# Fitting a nanobody to the helices of an Hpt domain

An aspartate stands out on one helix of our target, an Hpt domain-containing protein. The starting nanobody grips it with its CDR2 loop, while CDR1 and CDR3 lie along the neighbouring helical surface.

Target: MRNEQNSKIIDYSSALERVGGDESFLKELIDLYIEDFGEKFVQLQKAVEQENLDQVKEIGHSLKGSSGNLSLPSLQEASYQMEMAGKEKNIEKAKKALTLLDQEFRQLNEFLLKNN

Starting nanobody: DVQLVESGGGLVQPGGSLRLSCAASGDIFSIPFMGWYRQAPGKQRELVATISITGRTNYADSVKGRFTISRDNAKNTVYLQMNSLRPEDTAVYYCNARSLPLGSDYIDYWGQGTLVTVSS

Predicted structure:
Amino acid sequence: MRNEQNSKIIDYSSALERVGGDESFLKELIDLYIEDFGEKFVQLQKAVEQENLDQVKEIGHSLKGSSGNLSLPSLQEASYQMEMAGKEKNIEKAKKALTLLDQEFRQLNEFLLKNN
Amino acid sequence: DVQLVESGGGLVQPGGSLRLSCAASGDIFSIPFMGWYRQAPGKQRELVATISITGRTNYADSVKGRFTISRDNAKNTVYLQMNSLRPEDTAVYYCNARSLPLGSDYIDYWGQGTLVTVSS
Repeated sequence: MRNEQNSKIIDYSSALERVGGDESFLKELIDLYIEDFGEKFVQLQKAVEQENLDQVKEIGHSLKGSSGNLSLPSLQEASYQMEMAGKEKNIEKAKKALTLLDQEFRQLNEFLLKNN
Repeated sequence: DVQLVESGGGLVQPGGSLRLSCAASGDIFSIPFMGWYRQAPGKQRELVATISITGRTNYADSVKGRFTISRDNAKNTVYLQMNSLRPEDTAVYYCNARSLPLGSDYIDYWGQGTLVTVSS
């Protein structure tokens, strides 16, 4: 059960395979993702506040891609919801996706702290 | 909110060693990066060392090979092991945690500092 929950946070075997088994490189990519997420999350907060739904779509799309590249299924899904909120011009959906993104990011950080 | 409490500062002779500790409490899952800064009298605060959530470290050139940053995630504590201390290392040392993501800007949390004096 804990392994199924953790694989929704990060599919570690898939992520490690994508970098050819180089765990040191994977850690570097995870650290870069965390910094990029922080910067983009601030941009999303501003875009939602300003109801700039084109920017919501674009940033959601970008986070969906980077989450997918690191095999982060829950963050990828939350990013997809943000992208769709932008496409649908639905500000209330964007607000919910912002909360979901924050929650899933904290879950990733908790996982990383407990397993490093 | 995050609270940082430093300890371990003191007076030491050149060539000596000290270990600083920084215990973090509160919303610790919002602070993936921690580090140590220092400020000598009359100078600007400068970076000493950082440690990431995955354990990757970075050091100022002036301390490489002498200082080691480490993290005990079970205790939410970051350490700075300082060896081969020099008078130039005399400063107030501050623990820092950077919160991501929050608001429109990064939020830096700081401890109150611990004094390290290196003198013969």

Every structure and outcome here is computed, with no experiment to confirm it. Numbering runs sequentially along each chain, and all substitutions are in the binder.

## Round 1: serine 52 to asparagine, glycine 103 to serine, tyrosine 106 to isoleucine

If the binder carried these substitutions, would binding get stronger?

Prediction: No, it would weaken sharply. Originally Ser52 hydrogen-bonds to that target aspartate, Asp31, and Gly103's backbone bonds to the target's Gln45, while Tyr106 has no steady partner. The variant cannot be placed reliably, leaving the cause unknown.

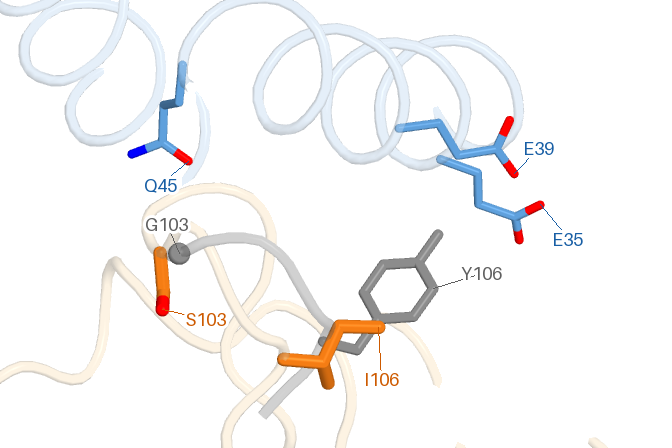
Ser103 and Ile106 near target Glu35, Glu39 and Gln45, with old side chains gray, new ones orange and the target blue. Throughout, dashed lines are the polar contacts of just the one model drawn; only those that persist from model to model count as bonds in the text.

## Round 2: phenylalanine 29 to methionine, proline 101 to phenylalanine, serine 104 to glutamine

Had these gone in, would the binder hold on more firmly?

Prediction: No, less firmly. Phe29 starts against the target's Glu110 and Leu113, Pro101 against its Gly38, and Ser104 just grazes its Gln45. The variant's position is too uncertain to show what replaces these contacts.

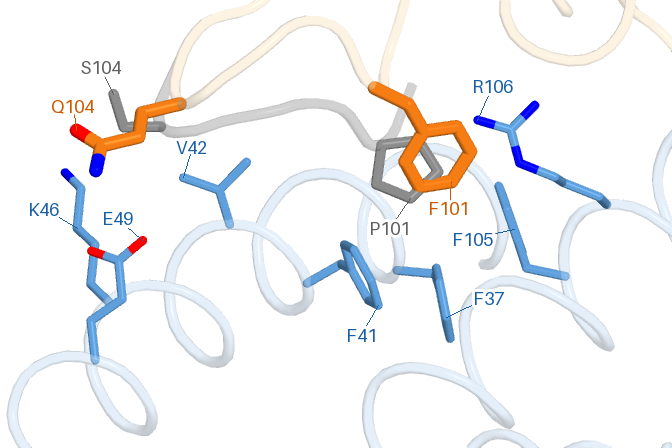
Phe101 and Gln104 with target Phe37, Phe41, Val42 and Phe105.

## Round 3: phenylalanine 33 to glutamate, glycine 103 to alanine, tyrosine 106 to leucine

With these substitutions, is binding tightened or loosened?

Prediction: Loosened, by the look of it, and no dependable pose emerges. Phe33 rests on the target's Ile34 and Glu35, so glutamate there may meet repulsion. Losing flexible Gly103 is another suspect, but no substitution is tested separately.

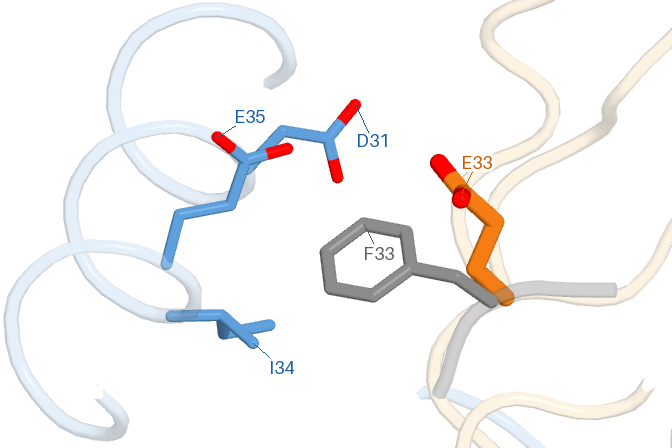
Glu33, laid onto the earlier pose, near target Asp31, Ile34 and Glu35.

## Round 4: serine 52 to threonine, tyrosine 106 to tryptophan

Is binding preserved in this variant?

Prediction: Yes, essentially preserved. Threonine keeps a hydroxyl and the hydrogen bond to target Asp31, and Trp106 reaches target Gly38. The added packing brings no clear benefit, so the starting design stays.

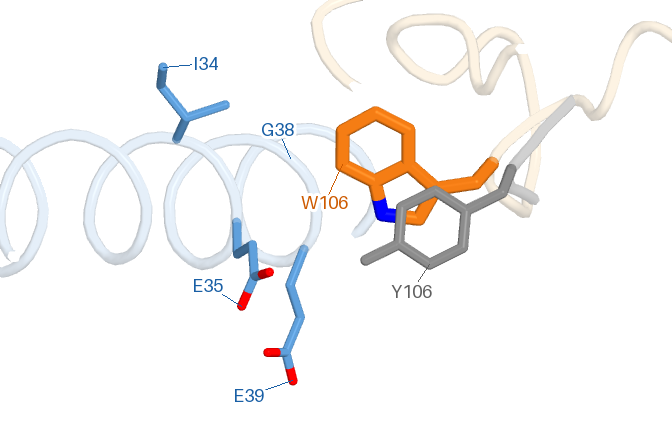
Trp106 near target Ile34, Glu35, Gly38 and Glu39.

## Round 5: isoleucine 107 to threonine

Is binding better after this substitution, or not?

Prediction: Better, yes. Neither side chain at this CDR3 position steadily touches the target, so contacts cannot explain the gain. Thr107 is carried forward in the best design so far.

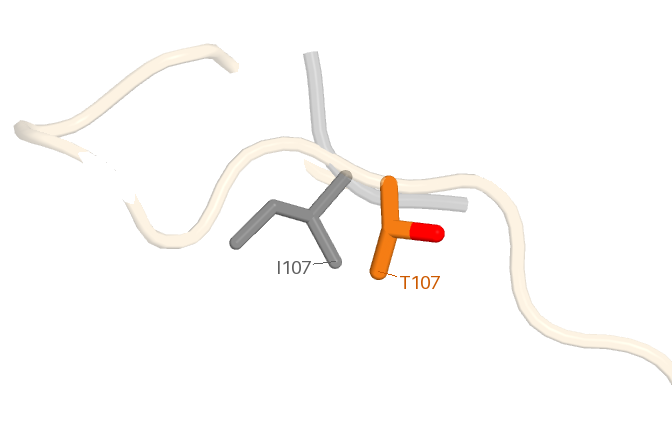
Isoleucine 107 to threonine, with no target residue close enough to draw.

## Round 6: leucine 102 to phenylalanine

Does this substitution weaken the interaction?

Prediction: Yes, it weakens it. In CDR3, Leu102 leans on the target's Phe105. Phenylalanine keeps that contact and also presses against the target's Asp102 and Arg106. A rigid ring may fit poorly beside these charged groups, so leucine stays.

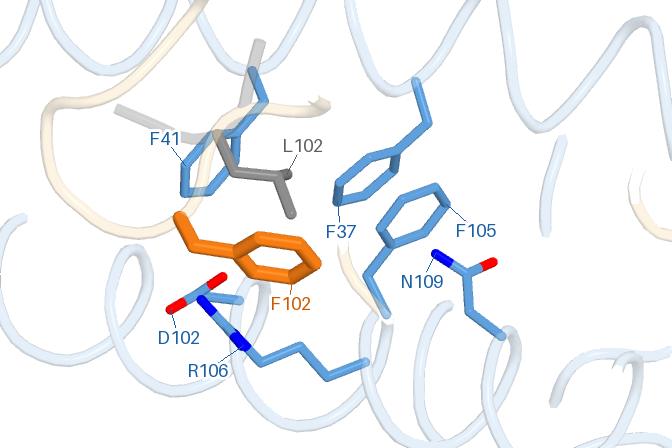
Phe102 among target Phe41, Asp102, Phe105 and Arg106.

## Round 7: proline 32 to methionine, phenylalanine 33 to arginine

If CDR1 carried this pair, would binding get stronger?

Prediction: Yes, it would. Pro32 touches the target's Ile34, whereas the longer methionine also reaches its Gly38 and Phe105. Arg33 trades phenylalanine's packing for a salt bridge to target Glu35, and the binder's Ile31 gains a backbone hydrogen bond to target Asn109.

A greasy side chain on a nonpolar patch and a positive charge beside an acid both make sense, though their shares cannot be separated. Both are kept.

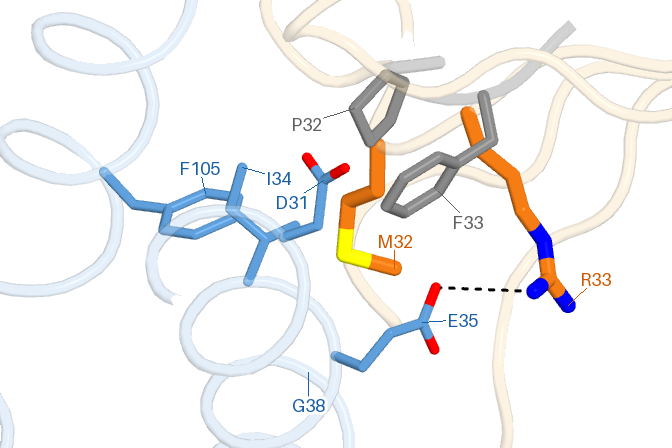
Met32 and Arg33 with target Ile34, Glu35, Gly38 and Phe105.

## Round 8: arginine 98 to lysine, proline 101 to arginine

Had CDR3 taken these substitutions, would the binder hold on more firmly?

Prediction: No, far less firmly. In the best design so far, Arg98 has no regular target partner and Pro101 sits on target Val42. The variant has no trustworthy pose to explain the drop.

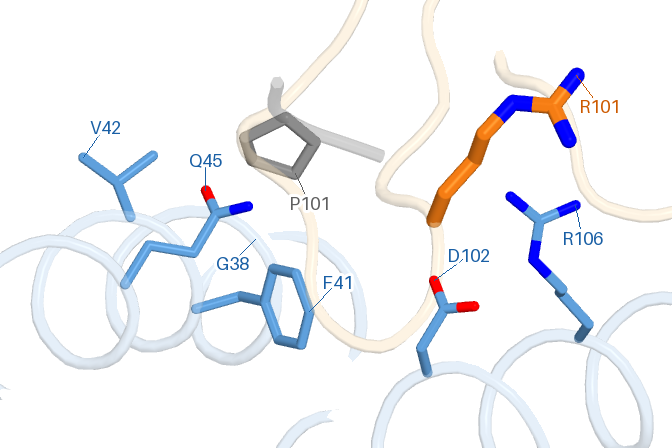
Arg101, laid onto the earlier pose, near target Phe41, Val42, Gln45 and Asp102.

## Round 9: phenylalanine 29 to leucine, asparagine 58 to glutamate, arginine 98 to lysine

With this trio, is binding tightened or loosened?

Prediction: Seemingly neither. Leu29 loses phenylalanine's contact with target Leu113 but still meets the target's Arg106 and Glu110. Positions 58 and 98 make no lasting contact before or after. Nothing is kept, but Lys98 is evidently tolerable here.

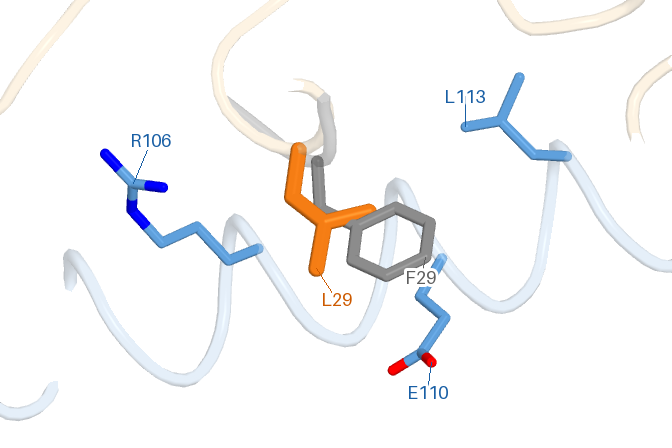
Leu29 near target Arg106, Glu110 and Leu113.

## Round 10: phenylalanine 29 to leucine

Is binding preserved with this substitution alone?

Prediction: Yes, essentially preserved. Contact with target Leu113 goes again, while the backbone hydrogen bond to target Asn109 survives. The aromatic ring appears dispensable, though without a gain Phe29 stays.

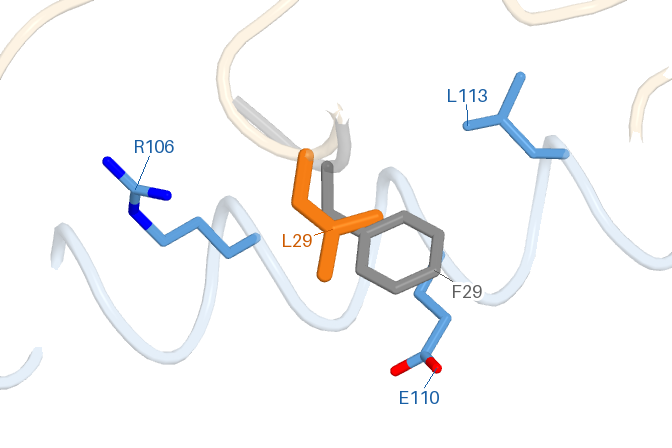
The single substitution Leu29 beside target Arg106, Glu110 and Leu113.

## Round 11: proline 101 to arginine, aspartate 105 to alanine

Is binding better after these substitutions, or not?

Prediction: Not better; about unchanged. Arg101 leaves the target's Val42 and brushes its Phe41 and Gln45, while position 105 still only skims Val42. The binder's Leu102 gains packing on target Phe41 and Leu98, perhaps offsetting the loss of Arg33's salt bridge.

Neither is kept. With both Lys98 and Arg101 tolerated in other company, round 8's drop may reflect their combination.

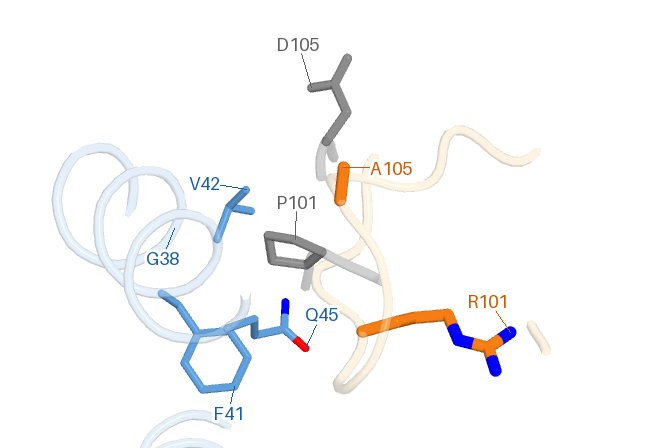
Arg101 and Ala105 near target Gly38, Phe41, Val42 and Gln45.

## Round 12: serine 30 to threonine

Does this CDR1 substitution weaken the interaction?

Prediction: Yes, it weakens it. Ser30 lightly touches the target's Arg106 and Asn109, and threonine settles against Arg106. Closer contact does not explain a loss, though the branched side chain might strain the loop. Serine stays.

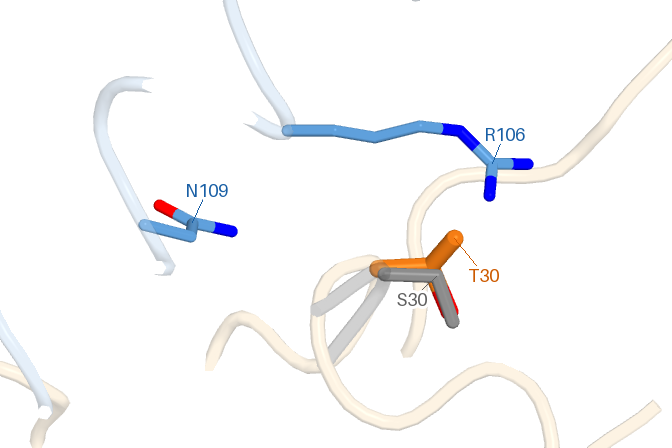
Thr30 beside target Arg106 and Asn109.

## Round 13: isoleucine 31 to proline

If the binder carried this substitution, would binding get stronger?

Prediction: No, it would weaken greatly. The backbone hydrogen bond to target Asn109 disappears, as does Arg33's salt bridge. Proline lacks an amide hydrogen and restricts the backbone, so it plausibly distorts CDR1. Isoleucine stays.

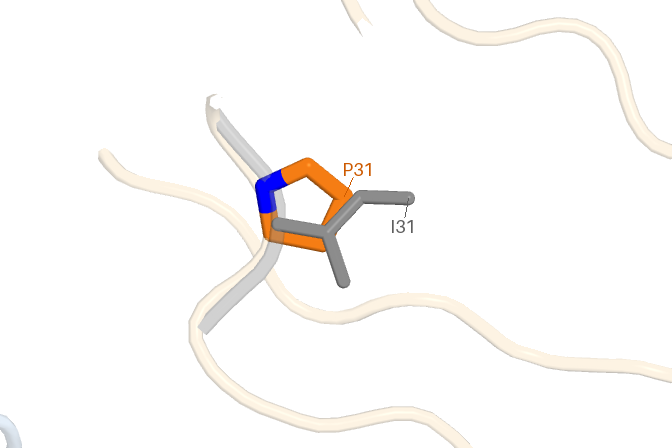
Isoleucine 31 to proline, with no target residue within drawing range.

## Round 14: proline 101 to leucine, serine 104 to leucine

Had both leucines gone in, would the binder hold on more firmly?

Prediction: No, about as firmly as before. Leu101 gives up target Val42 for glancing contacts, while position 104 gains a backbone hydrogen bond to target Gln45. The binder's Leu102 again reaches target Phe41 and Leu98.

Neither substitution is kept. Ile31's hydrogen bond and Arg33's bridge vanish here too, so their loss alone seems insufficient to explain round 13.

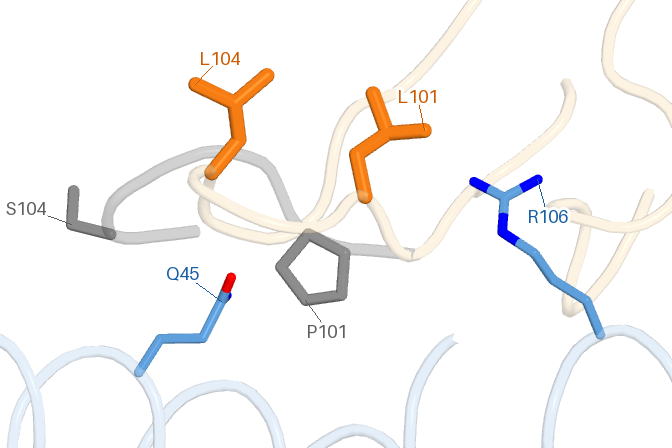
Leu101 and Leu104 near target Gln45 and Arg106, with the old binder laid onto the new pose.

## Round 15: phenylalanine 29 to histidine

With this substitution, is binding tightened or loosened?

Prediction: Loosened, by the look of it. Histidine keeps the target's Arg106, Glu110 and Asn109 as partners and loses its Leu113, just as leucine does without penalty. The difference may be polarity, with a hydrophobic group better suited to lying along those long charged side chains. Histidine is dropped.

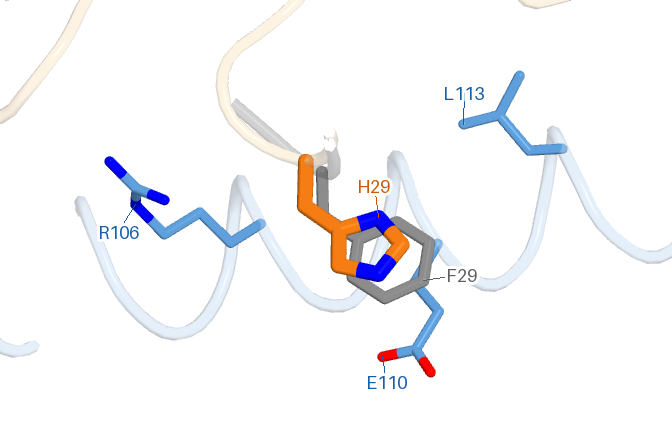
His29 near target Arg106, Glu110 and Leu113.

## Round 16: phenylalanine 29 to leucine, serine 99 to threonine, proline 101 to arginine

Is binding preserved in this variant?

Prediction: Preserved and improved. Leu29 behaves as before, and position 99 still has no steady target contact. Arg101 exchanges target Val42 for light touches on Phe41, Gln45, Asp102 and Arg106. The binder's Leu100 gains target Gly38 but loses Phe37, and its Leu102 gains target Phe41 and Leu98. Ile31's hydrogen bond and Arg33's bridge are lost.

Round 11 shows similar repacking without a gain, so the contacts fall short of an explanation. All three substitutions go forward, with none singled out.

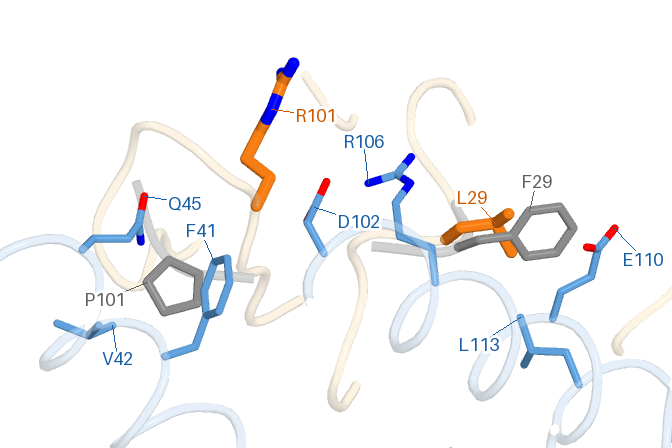
Leu29 and Arg101 with target Phe41, Gln45, Asp102, Arg106 and Glu110.

## Round 17: tyrosine 106 to leucine

Is binding better after this CDR3 substitution, or not?

Prediction: Better, yes. By now Tyr106 lies on the target's Gly38 and Val42 and hydrogen-bonds to its Glu39 backbone. Leucine keeps only Gly38, but Arg33 recovers its salt bridge, Met32 regains target Gly38 and Leu100 regains target Phe37.

In this setting, the smaller side chain may let its neighbours settle. It is kept, despite belonging to round 3's weaker variant.

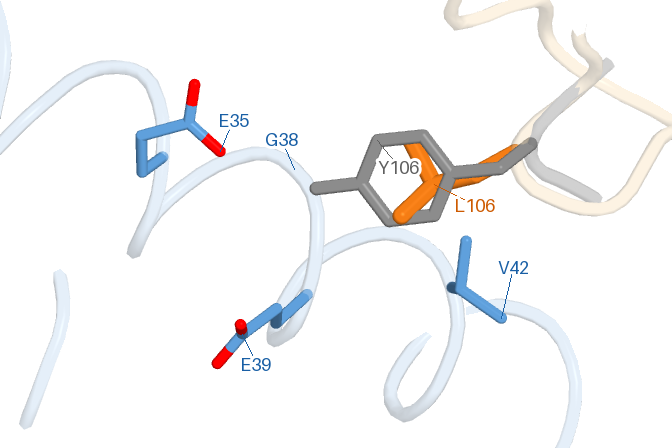
Leu106 near target Glu35, Gly38, Glu39 and Val42.

## The resulting design

Round 17 gives the best design overall, with a confidently modelled interface and predicted binding far better than the start. It carries Leu29, Met32, Arg33, Thr99, Arg101, Leu106 and Thr107.

Final nanobody: DVQLVESGGGLVQPGGSLRLSCAASGDILSIMRMGWYRQAPGKQRELVATISITGRTNYADSVKGRFTISRDNAKNTVYLQMNSLRPEDTAVYYCNARTLRLGSDLTDYWGQGTLVTVSS

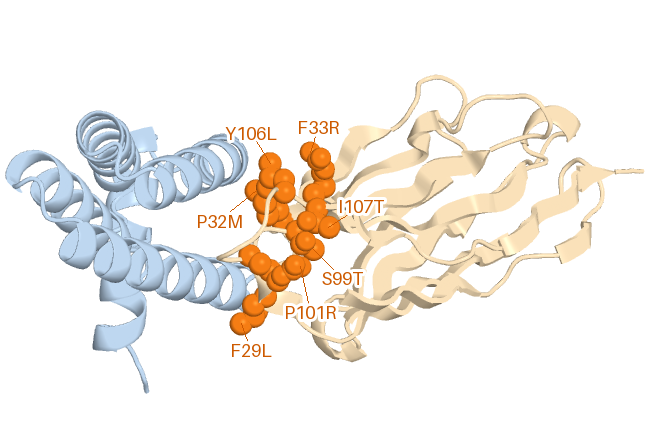
The final complex, with the target pale blue, the binder pale orange and changed side chains as orange spheres.

## What this target wants

The predictions favor hydrophobic side chains across the middle of the site. The binder's Met32 and Leu106 cover target Gly38, which has no side chain in the way. Its Leu100 and Leu102 share target Phe41, and its Ile53 meets target Ile34, Leu112 and Leu113. Binder position 29 accepts leucine or phenylalanine.

Around that core, the favored design supplies complementary polar groups. The binder's Ser52, Thr54 and Arg56 hold target Asp31, Arg33 pairs with target Glu35, and Asp27 with target Arg106. The backbone of binder Gly103 and Ser104 bonds to target Gln45. Several of these positions are never varied, so their roles rest on the modelled structure.

The predictions argue against histidine at binder position 29, threonine at 30, proline at 31 and phenylalanine at 102. More tentatively, they discourage an acid at 33, replacing Gly103, or pairing Lys98 with Arg101. Extra contact is no guarantee of a predicted gain, and a residue that makes none, like Thr107, can still matter.